# Nanobody replacements against a Cytophagales cupin

The starting design was a 125-residue nanobody (VHH), modelled against a cupin from Cytophagales, which it held mainly through CDR2 and CDR3. All structures and binding outcomes here were computed, and none was measured.

Target: MNKEEIERGDRFMLVDAVEYTTDSITSRPIIKKLSGTVVATAFNAGKNLLEGTSPFDTLIQITEGTAQVFIESRAITLKVGEAIVIPAHMRSSMAAIARFKMVTTIIKSGYEDVS

Starting nanobody: DVQLVESGGGLVQPGGSLRLSCAASGRTVSTYMMGWFRQAPGKAREFVVAIYGDSTLNDAVSLEGRFTISRDNAKNTVYLQINSLRPEDTAVYYCASLRGSGYTVDLGEDEYAYWGQGTLVTVSS

Computed backbone of the complex, before any changes:
């Protein structure tokens, strides 16, 4: 394989696209293009993404474990097989009480405006 | 205005170590996501590592633990420690910051709005 990308044309388990690493949050691109990305991410227990915003809508799908997501102070628990879209420019945070994995999808064409 | 200034690049031998610095002004490194990217000759710019809050964002294709990000809040400076240098680490290294106060798990450069001019690391062979 001449790249770190997932082998094209072969099936794989989404949960296996990324593995946990000690004391960190770890990402692996599944698809990476200028027009958008699909990224697998593993959160070790106790790792958090502090509150912030993205200029893009972000689809989050949980592939292992349970994620705590906060969107404008609303607490949302996502389990395996569940998903949410975090709207562009909306303040959000994530917390890993126990470790979890997710896949995020961002389409970057047509940059989202704040209205 | 946000300015990021990298320093510490140079010519090193294989197996050596180097610490790059990124001095920031116009924003606080402790509250913004800060990342390191690199661009080897003829290649696209690629993600190395980032820090946000108390968390480090790594590429799953580990650079074999050879790259460590840290920051000094008092100096408003971010560091990249590079150990066990190899010829393929030869690149211009860039410090970058997101447009707003936020985070990304995306390893792409498109969400980073502020960039330094880069510092050249050459690993001779």
């Amino acid at each position: 394989m001449n790249k770190e990308e997932i082998e094209r044309g072969d099936r794989f388990m989404l949960v296996d696209a990324v593995e946990y690493t000690t004391d960190s949050i770890t990402s692996r691109p599944i698809i990476k293009k200028l027009s958008g990305t699909v990224v697998a991410t593993a959160f070790n227990a106790g790792k958090n993404l502090l509150e912030g915003t993205s200029p893009f809508d972000t689809l989050i799908q949980i592939t292992e474990g349970t994620a705590q997501v906060f969107i404008e102070s609303r607490a949302i628990t996502l389990k395996v097989g569940e998903a949410i879209v975090i709207p562009a420019h909306m303040r959000s945070s994530m917390a890993a009480i126990a470790r979890f994995k997710m896949v995020t999808t961002i389409i970057k064409s047509g940059y989202e405006d704040v209205s | 205005d946000v300015q990021l200034v990298e320093s510490g690049g140079g010519l090193v031998q294989p197996g050596g170590s180097l610490r790059l610095s990124c001095a920031a002004s116009g924003r606080t490194v402790s509250t913004y996501m800060m990342g390191w990217f690199r661009q080897a000759p003829g290649k696209a710019r690629e993600f190395v590592v980032a820090i946000y809050g108390d968390s480090t964002l790594n590429d799953a294709v580990s650079l074999e633990g050879r790259f460590t990000i840290s920051r000094d809040n008092a100096k408003n400076t971010v560091y990249l420690q590079i150990n066990s240098l190899r010829p393929e680490d030869t690149a211009v290294y860039y410090c970058a910051s997101l447009r707003g106060s936020g985070y990304t798990v995306d390893l792409g450069e498109d969400e980073y709005a502020y960039w330094g001019q880069g510092t050249l690391v050459t690993v001779s062979s």

Numbering runs sequentially along each chain rather than by an antibody scheme. The binder's Thr56, Asn58 and Ala60 paired backbone to backbone with the target strand from Ile25 to Ser27. In CDR3, Tyr103 lay on the target's Leu49, Val105 on its Thr41 and Met102, and Asp106 and Asp110 formed salt bridges with its Lys108.

## 1. E111G

Glu111 in CDR3 only grazed the target's Ser54, Phe56 and Ile106. The predicted effect of E111G on binding was neutral. Glycine brushed the target's Pro55 and Phe56, and neighbouring CDR3 residues traded some contacts for others. The glutamate apparently contributed little in this pose, and the starting design was kept.

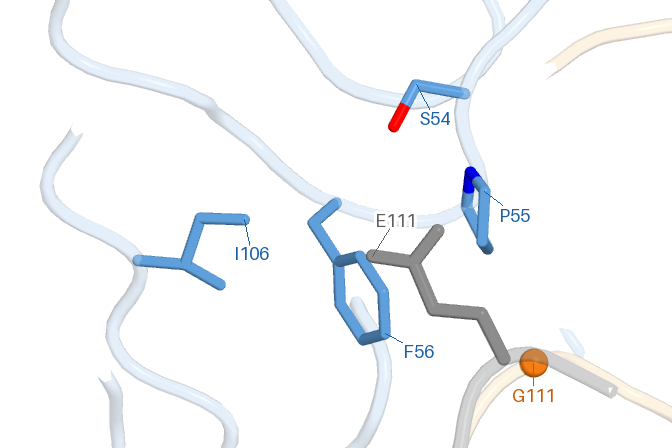
E111G near the target's Ser54, Pro55, Phe56 and Ile106, with the old side chain gray, the new one orange and target residues blue. Throughout, dashed lines are the polar contacts of just the one model drawn; the text follows the consensus of the predictions, so the two can differ.

## 2. R99F

Arg99 in CDR3 had no lasting contact with the target. With R99F in place, predicted binding was about the same as for the starting design. Phenylalanine found no partner either, which probably explains why so different a side chain went unnoticed. It was not kept.

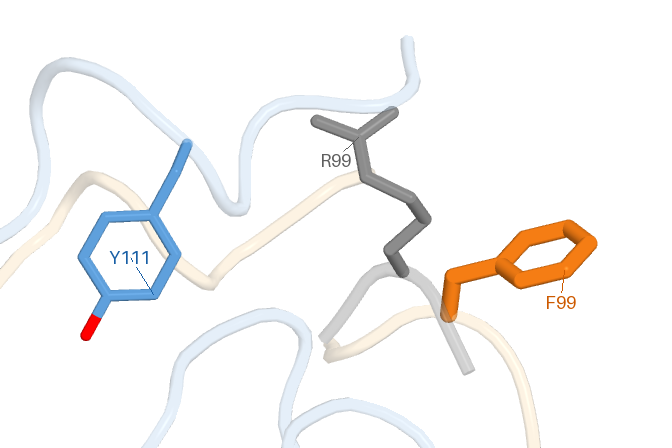
R99F with the target's Tyr111.

## 3. Y52F/L57A/N58S

In CDR2, Tyr52 rested on the target's Leu50 and hydrogen-bonded to its Glu51 backbone. Leu57 lay against the target's Ile25, and Asn58 bonded to Ser24 and the strand backbone. Carrying Y52F/L57A/N58S, the binder was predicted to attach far less firmly. No reliable pose emerged, and the set was dropped. Shortening residues 57 and 58 may have undermined the strand pairing, though no replacement could be singled out.

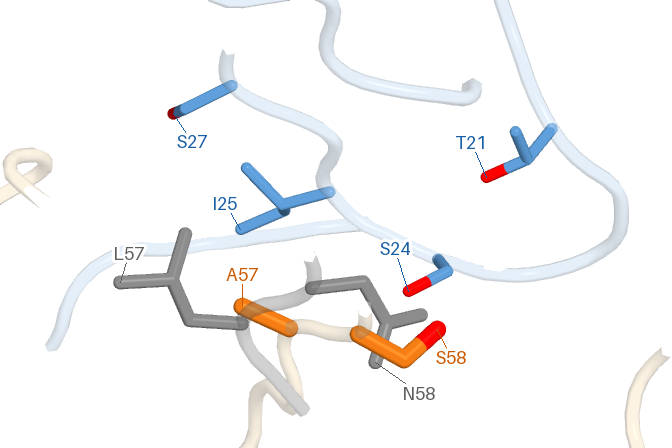
N58S and L57A near the target's Thr21, Ser24, Ile25 and Ser27.

## 4. Y52F/G102S/Y103W

Tyr52 again started on the target's Leu50. In CDR3, Gly102 skimmed the target's Gly52 and Thr53, while Tyr103 lay on Leu49 and hydrogen-bonded to Ser92. The Y52F/G102S/Y103W variant's predicted affinity was higher, making it the best design so far.

Phe52 now met the target's Ile25 and Leu49, and Ser102 leaned on its Thr53. Trp103 spread across the target's Leu49, Gly52 and Ile86, bonding to both side chain and backbone of Ser92. Fuller coverage of this greasy patch plausibly helped, but the credit belonged to the set. Y52F was evidently tolerable, shifting suspicion in design 3 toward L57A and N58S.

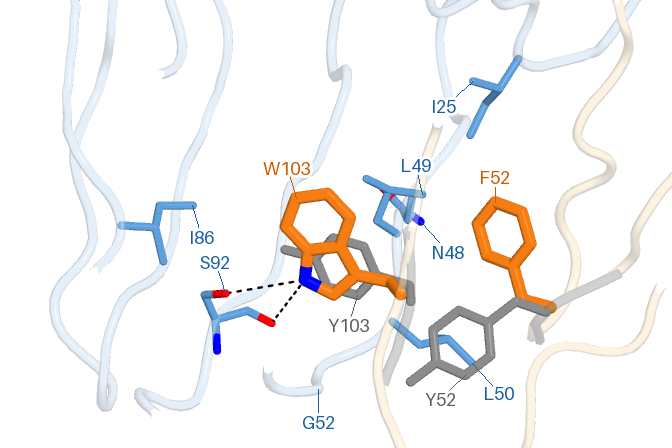
Y103W and Y52F among the target's Ile25, Asn48, Leu49, Leu50, Gly52, Ile86 and Ser92.

## 5. L107N

Leu107 in CDR3 sat against the target's Ser27 and Pro29. The binder with L107N was a far weaker predicted hit than the best design so far, and was discarded. It had no dependable pose. A polar amide may be costly to bury beside a proline ring.

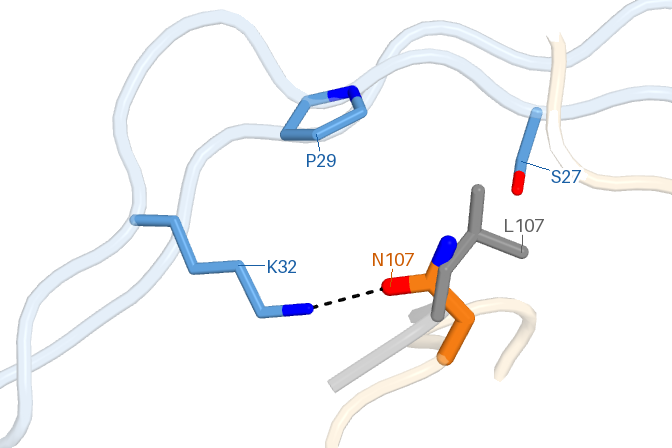
L107N near the target's Ser27, Pro29 and Lys32.

## 6. L57E

Leu57 covered the target's Ile25 along the paired strand. Upon L57E, the complex was predicted to form far less readily. No convincing pose remained, and leucine stayed. A carboxylate against isoleucine would shed water without gaining a partner. Together with design 3, this suggested a need for nonpolar bulk here.

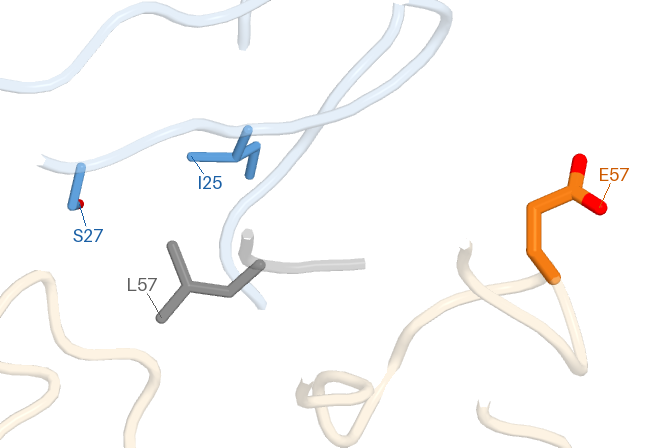
L57E, overlaid on the earlier design's pose, with the target's Ile25 and Ser27.

## 7. S55N

Ser55 in CDR2 hydrogen-bonded to the backbone of the target's Asn48. The computed effect of S55N on binding was negative, so serine stayed. Asparagine kept that bond and added contact with the target's Ile25, but Trp103 lost its contact with Gly52 and its bond to the Ser92 side chain. The larger residue may have nudged the binder out of a close fit.

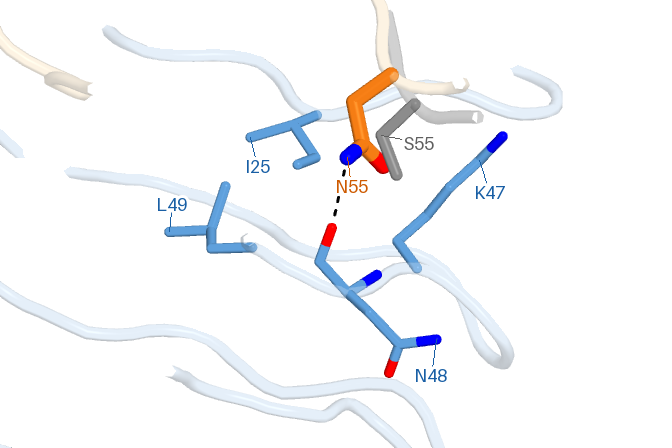
S55N near the target's Ile25, Lys47, Asn48 and Leu49.

## 8. G53D

Gly53 in CDR2 made only glancing contact with the target's Leu50. With G53D in place, modelled binding was weaker than for the best design so far, and glycine was retained. Aspartate pressed on that leucine, probably a poor setting for a charge. The loop may also have needed glycine's backbone freedom.

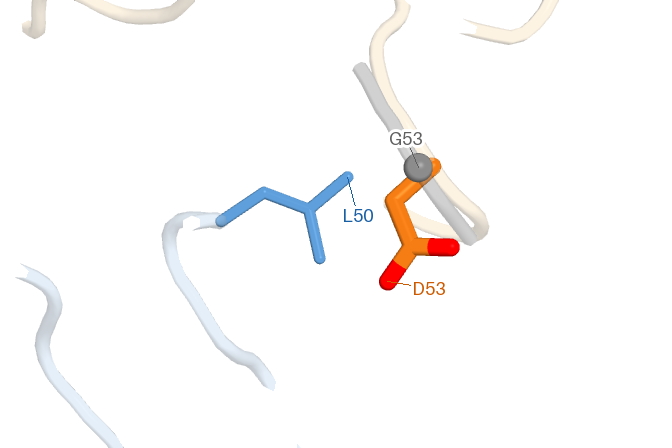
G53D beside the target's Leu50.

## 9. L107T

This design returned to Leu107, which lay on the target's Ser27 and Pro29. Carrying L107T, the binder was expected to attach with about equal firmness, and it was not adopted. Threonine only brushed Ser27. Trp103 lost its bonds to the target's Ser92, while it and Ser102 gained bonds to the target backbone at Leu50 and Thr53, respectively. Leucine's full contact thus seemed dispensable. Threonine's branched, partly nonpolar side chain may have fitted where asparagine's amide did not.

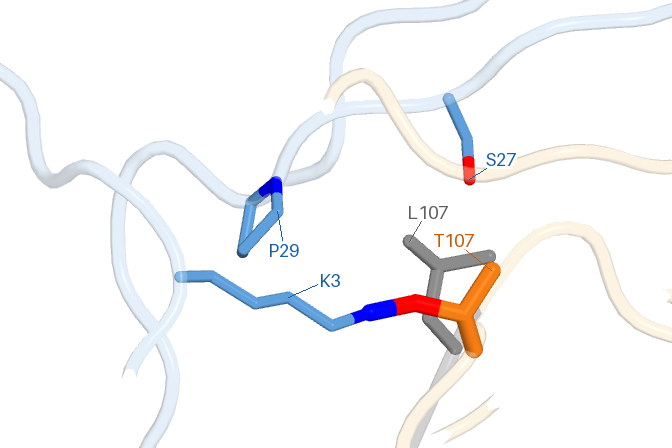
L107T with the target's Lys3, Ser27 and Pro29.

## 10. S101H/V105Y/G108D

In CDR3, Ser101 skimmed the target's Glu51 to Thr53, and Gly108 its Lys32. Val105 nestled against the target's Thr41, Leu49 and Met102, its backbone bonded to Ser27. The S101H/V105Y/G108D variant's predicted affinity was far lower. It gave no trustworthy pose and was dropped. Crowding by tyrosine in valine's enclosed site was a plausible cause, but was not tested alone.

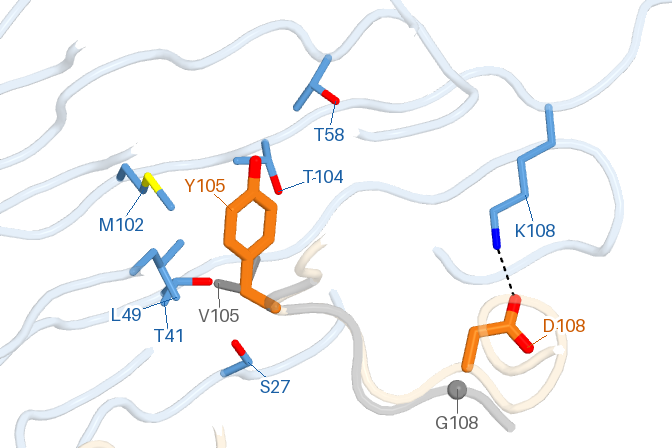
V105Y and G108D with the target's Ser27, Thr41, Leu49, Thr58, Met102, Thr104 and Lys108.

## 11. D106G

Asp106 in CDR3 touched the target's Thr37 and formed a salt bridge with its Lys108. The binder with D106G was a comparable predicted hit to the best design so far, which stood. Glycine merely grazed the target's Val39, and Phe52 slipped off Leu49. The salt bridge seemed to be worth little, as is common where water competes for the charges.

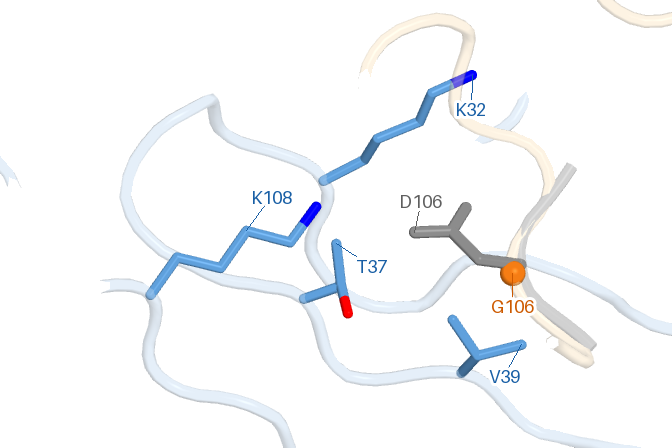
D106G near the target's Lys32, Thr37, Val39 and Lys108.

## 12. D59S/G108N/D110E

Asp59 in CDR2 lightly touched the target's Thr26 and Ser27. Gly108 lay near the target's Lys32, and Asp110 paired with its Lys108. Upon D59S/G108N/D110E, the complex was predicted to form far less readily. No credible pose was found, and the set was rejected. The old contacts did not reveal the cause, although this set, like design 10, enlarged binder residue 108.

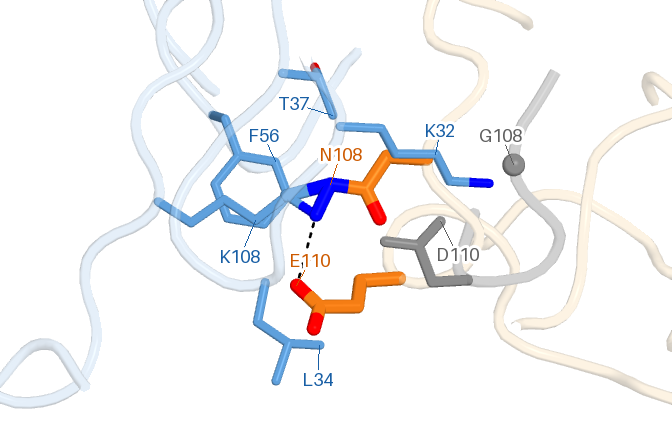
D110E and G108N with the target's Lys32, Leu34, Thr37, Phe56 and Lys108.

## 13. S55A/S101K/E109Q

Ser55 bonded to the target's Asn48 backbone, Ser101 skimmed its Glu51 to Thr53, and Glu109 in CDR3 had no persistent contact. The predicted effect of S55A/S101K/E109Q was neutral, and the set was not kept. Ala55 exchanged the hydrogen bond for contact with the target's Ile25, Lys101 paired its backbone with that of Thr53, and Gln109 stayed free. Unless these effects offset one another, small size mattered more at position 55 than the hydroxyl did.

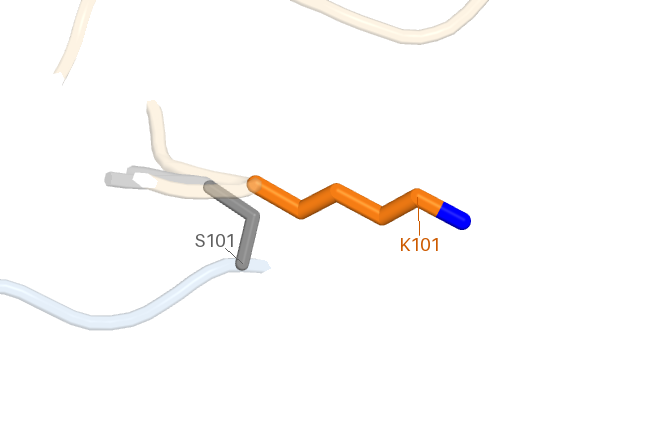
S101K, with no target residue close enough to draw.

## 14. S55Y

Ser55, bonded to the target's Asn48 backbone, was next replaced with an aromatic residue. With S55Y in place, predicted binding was far weaker than for the best design so far. The variant had no reliable pose and was discarded. Alanine, asparagine and tyrosine together suggested a cramped site, increasingly disturbed as the side chain grew beyond serine.

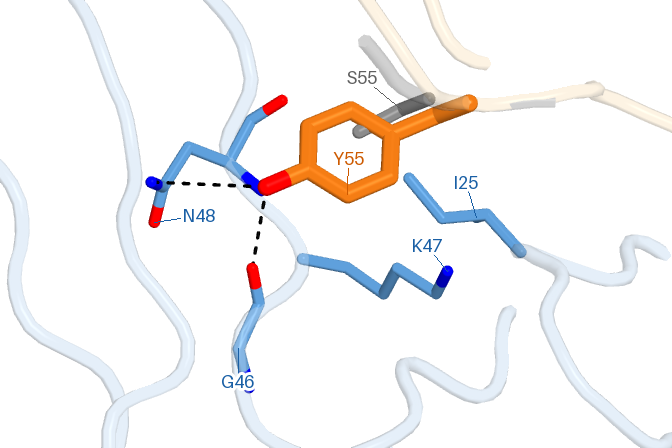
S55Y near the target's Ile25, Gly46, Lys47 and Asn48.

## 15. G108S

The binder's Gly108 just reached the target's Lys32. Carrying G108S, the binder was predicted to attach more firmly, and it became the best design so far.

Serine hydrogen-bonded to that lysine. Val105 gained contact with the target's Val39 and Thr104, and Ser102 paired with its Thr53 backbone, although Trp103 lost Gly52 and its bonds to Ser92. A small hydroxyl probably anchored the loop without crowding it. Aspartate and asparagine had appeared here only alongside other replacements, so their own effects remained unknown.

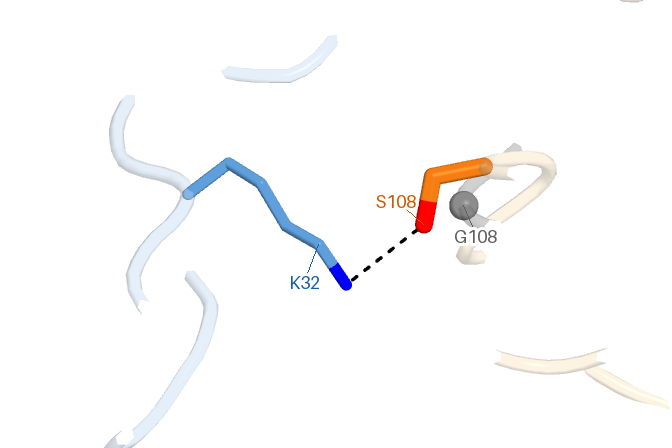
G108S beside the target's Lys32.

## 16. L98T

Leu98, early in CDR3, made no sustained contact with the target. The L98T variant's computed affinity was higher than that of the best design so far, so it was carried forward.

Threonine made no contact either. Trp103 gained packing on the target's Ile86 and a bond to its Ser92 backbone, and Ser55 met Lys47. Meanwhile Val61 left the target's Lys3, and Ser102 lost contact with Gly52 and its backbone pairing with Thr53. Any benefit was presumably indirect, perhaps through the shape of CDR3.

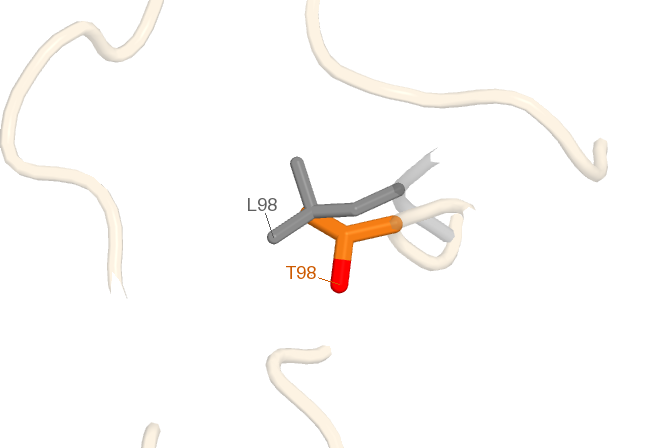
L98T, with no target residue near enough to show.

## 17. D59E

Asp59 now only brushed the target's Ser27. The binder with D59E was a weaker predicted hit than the best design so far, so aspartate stayed. Glutamate grazed the target's Thr26, Ser27 and Pro29 without forming a bond. These faint contacts did not explain the loss.

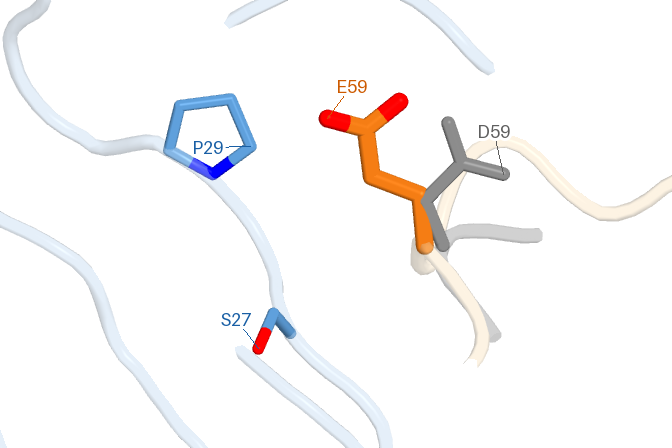
D59E near the target's Ser27 and Pro29.

## The final design and what the target favors

Design 16 was the best overall, carrying Y52F/L98T/G102S/Y103W/G108S. Its interface was modelled with confidence, and its predicted binding was far better than at the start.

Final nanobody: DVQLVESGGGLVQPGGSLRLSCAASGRTVSTYMMGWFRQAPGKAREFVVAIFGDSTLNDAVSLEGRFTISRDNAKNTVYLQINSLRPEDTAVYYCASTRGSSWTVDLSEDEYAYWGQGTLVTVSS

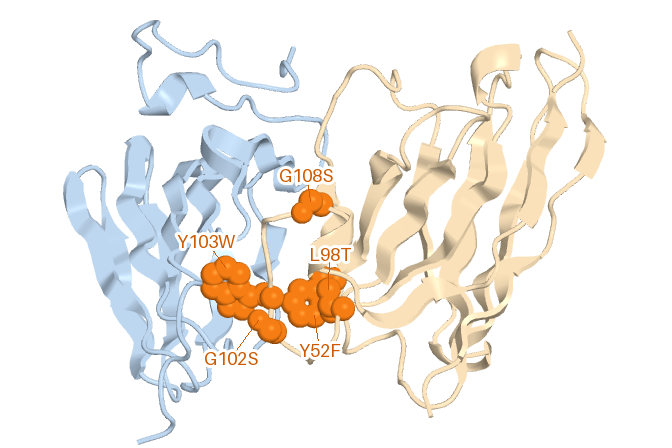
The whole final complex, with the target pale blue, the binder pale orange and side chains that differ from the start as orange spheres.

The predictions favored a CDR2 that paired with the target's Ile25 to Ser27 strand through Thr56 and Asn58, with nonpolar Leu57 covering Ile25 and a small residue at binder position 55. They favored aromatic cover of the target's hydrophobic patch, with Phe52 on Leu49 and Leu50, and Trp103 on Leu49, Ile86 and Met94. These arrived together with Ser102, which finally bonded to the target's Thr53 backbone. Compact Val105 fitted against the target's Val39, Thr41 and Thr104.

Ser108 suited the target's Lys32, and threonine was preferred to leucine at binder position 98, away from the interface. In the final model, Asp106 and Asp110 also paired with Lys32, and Glu111 with the target's Lys108, although Asp106 and Glu111 had each been dispensable earlier.

On the binder, the predictions argued against acids at 53 and 57, side chains larger than serine at 55, glutamate at 59 and asparagine at 107. Shortening 57 and 58, or enlarging 105 or 108 substantially, also looked risky, though that evidence came only from combined replacements.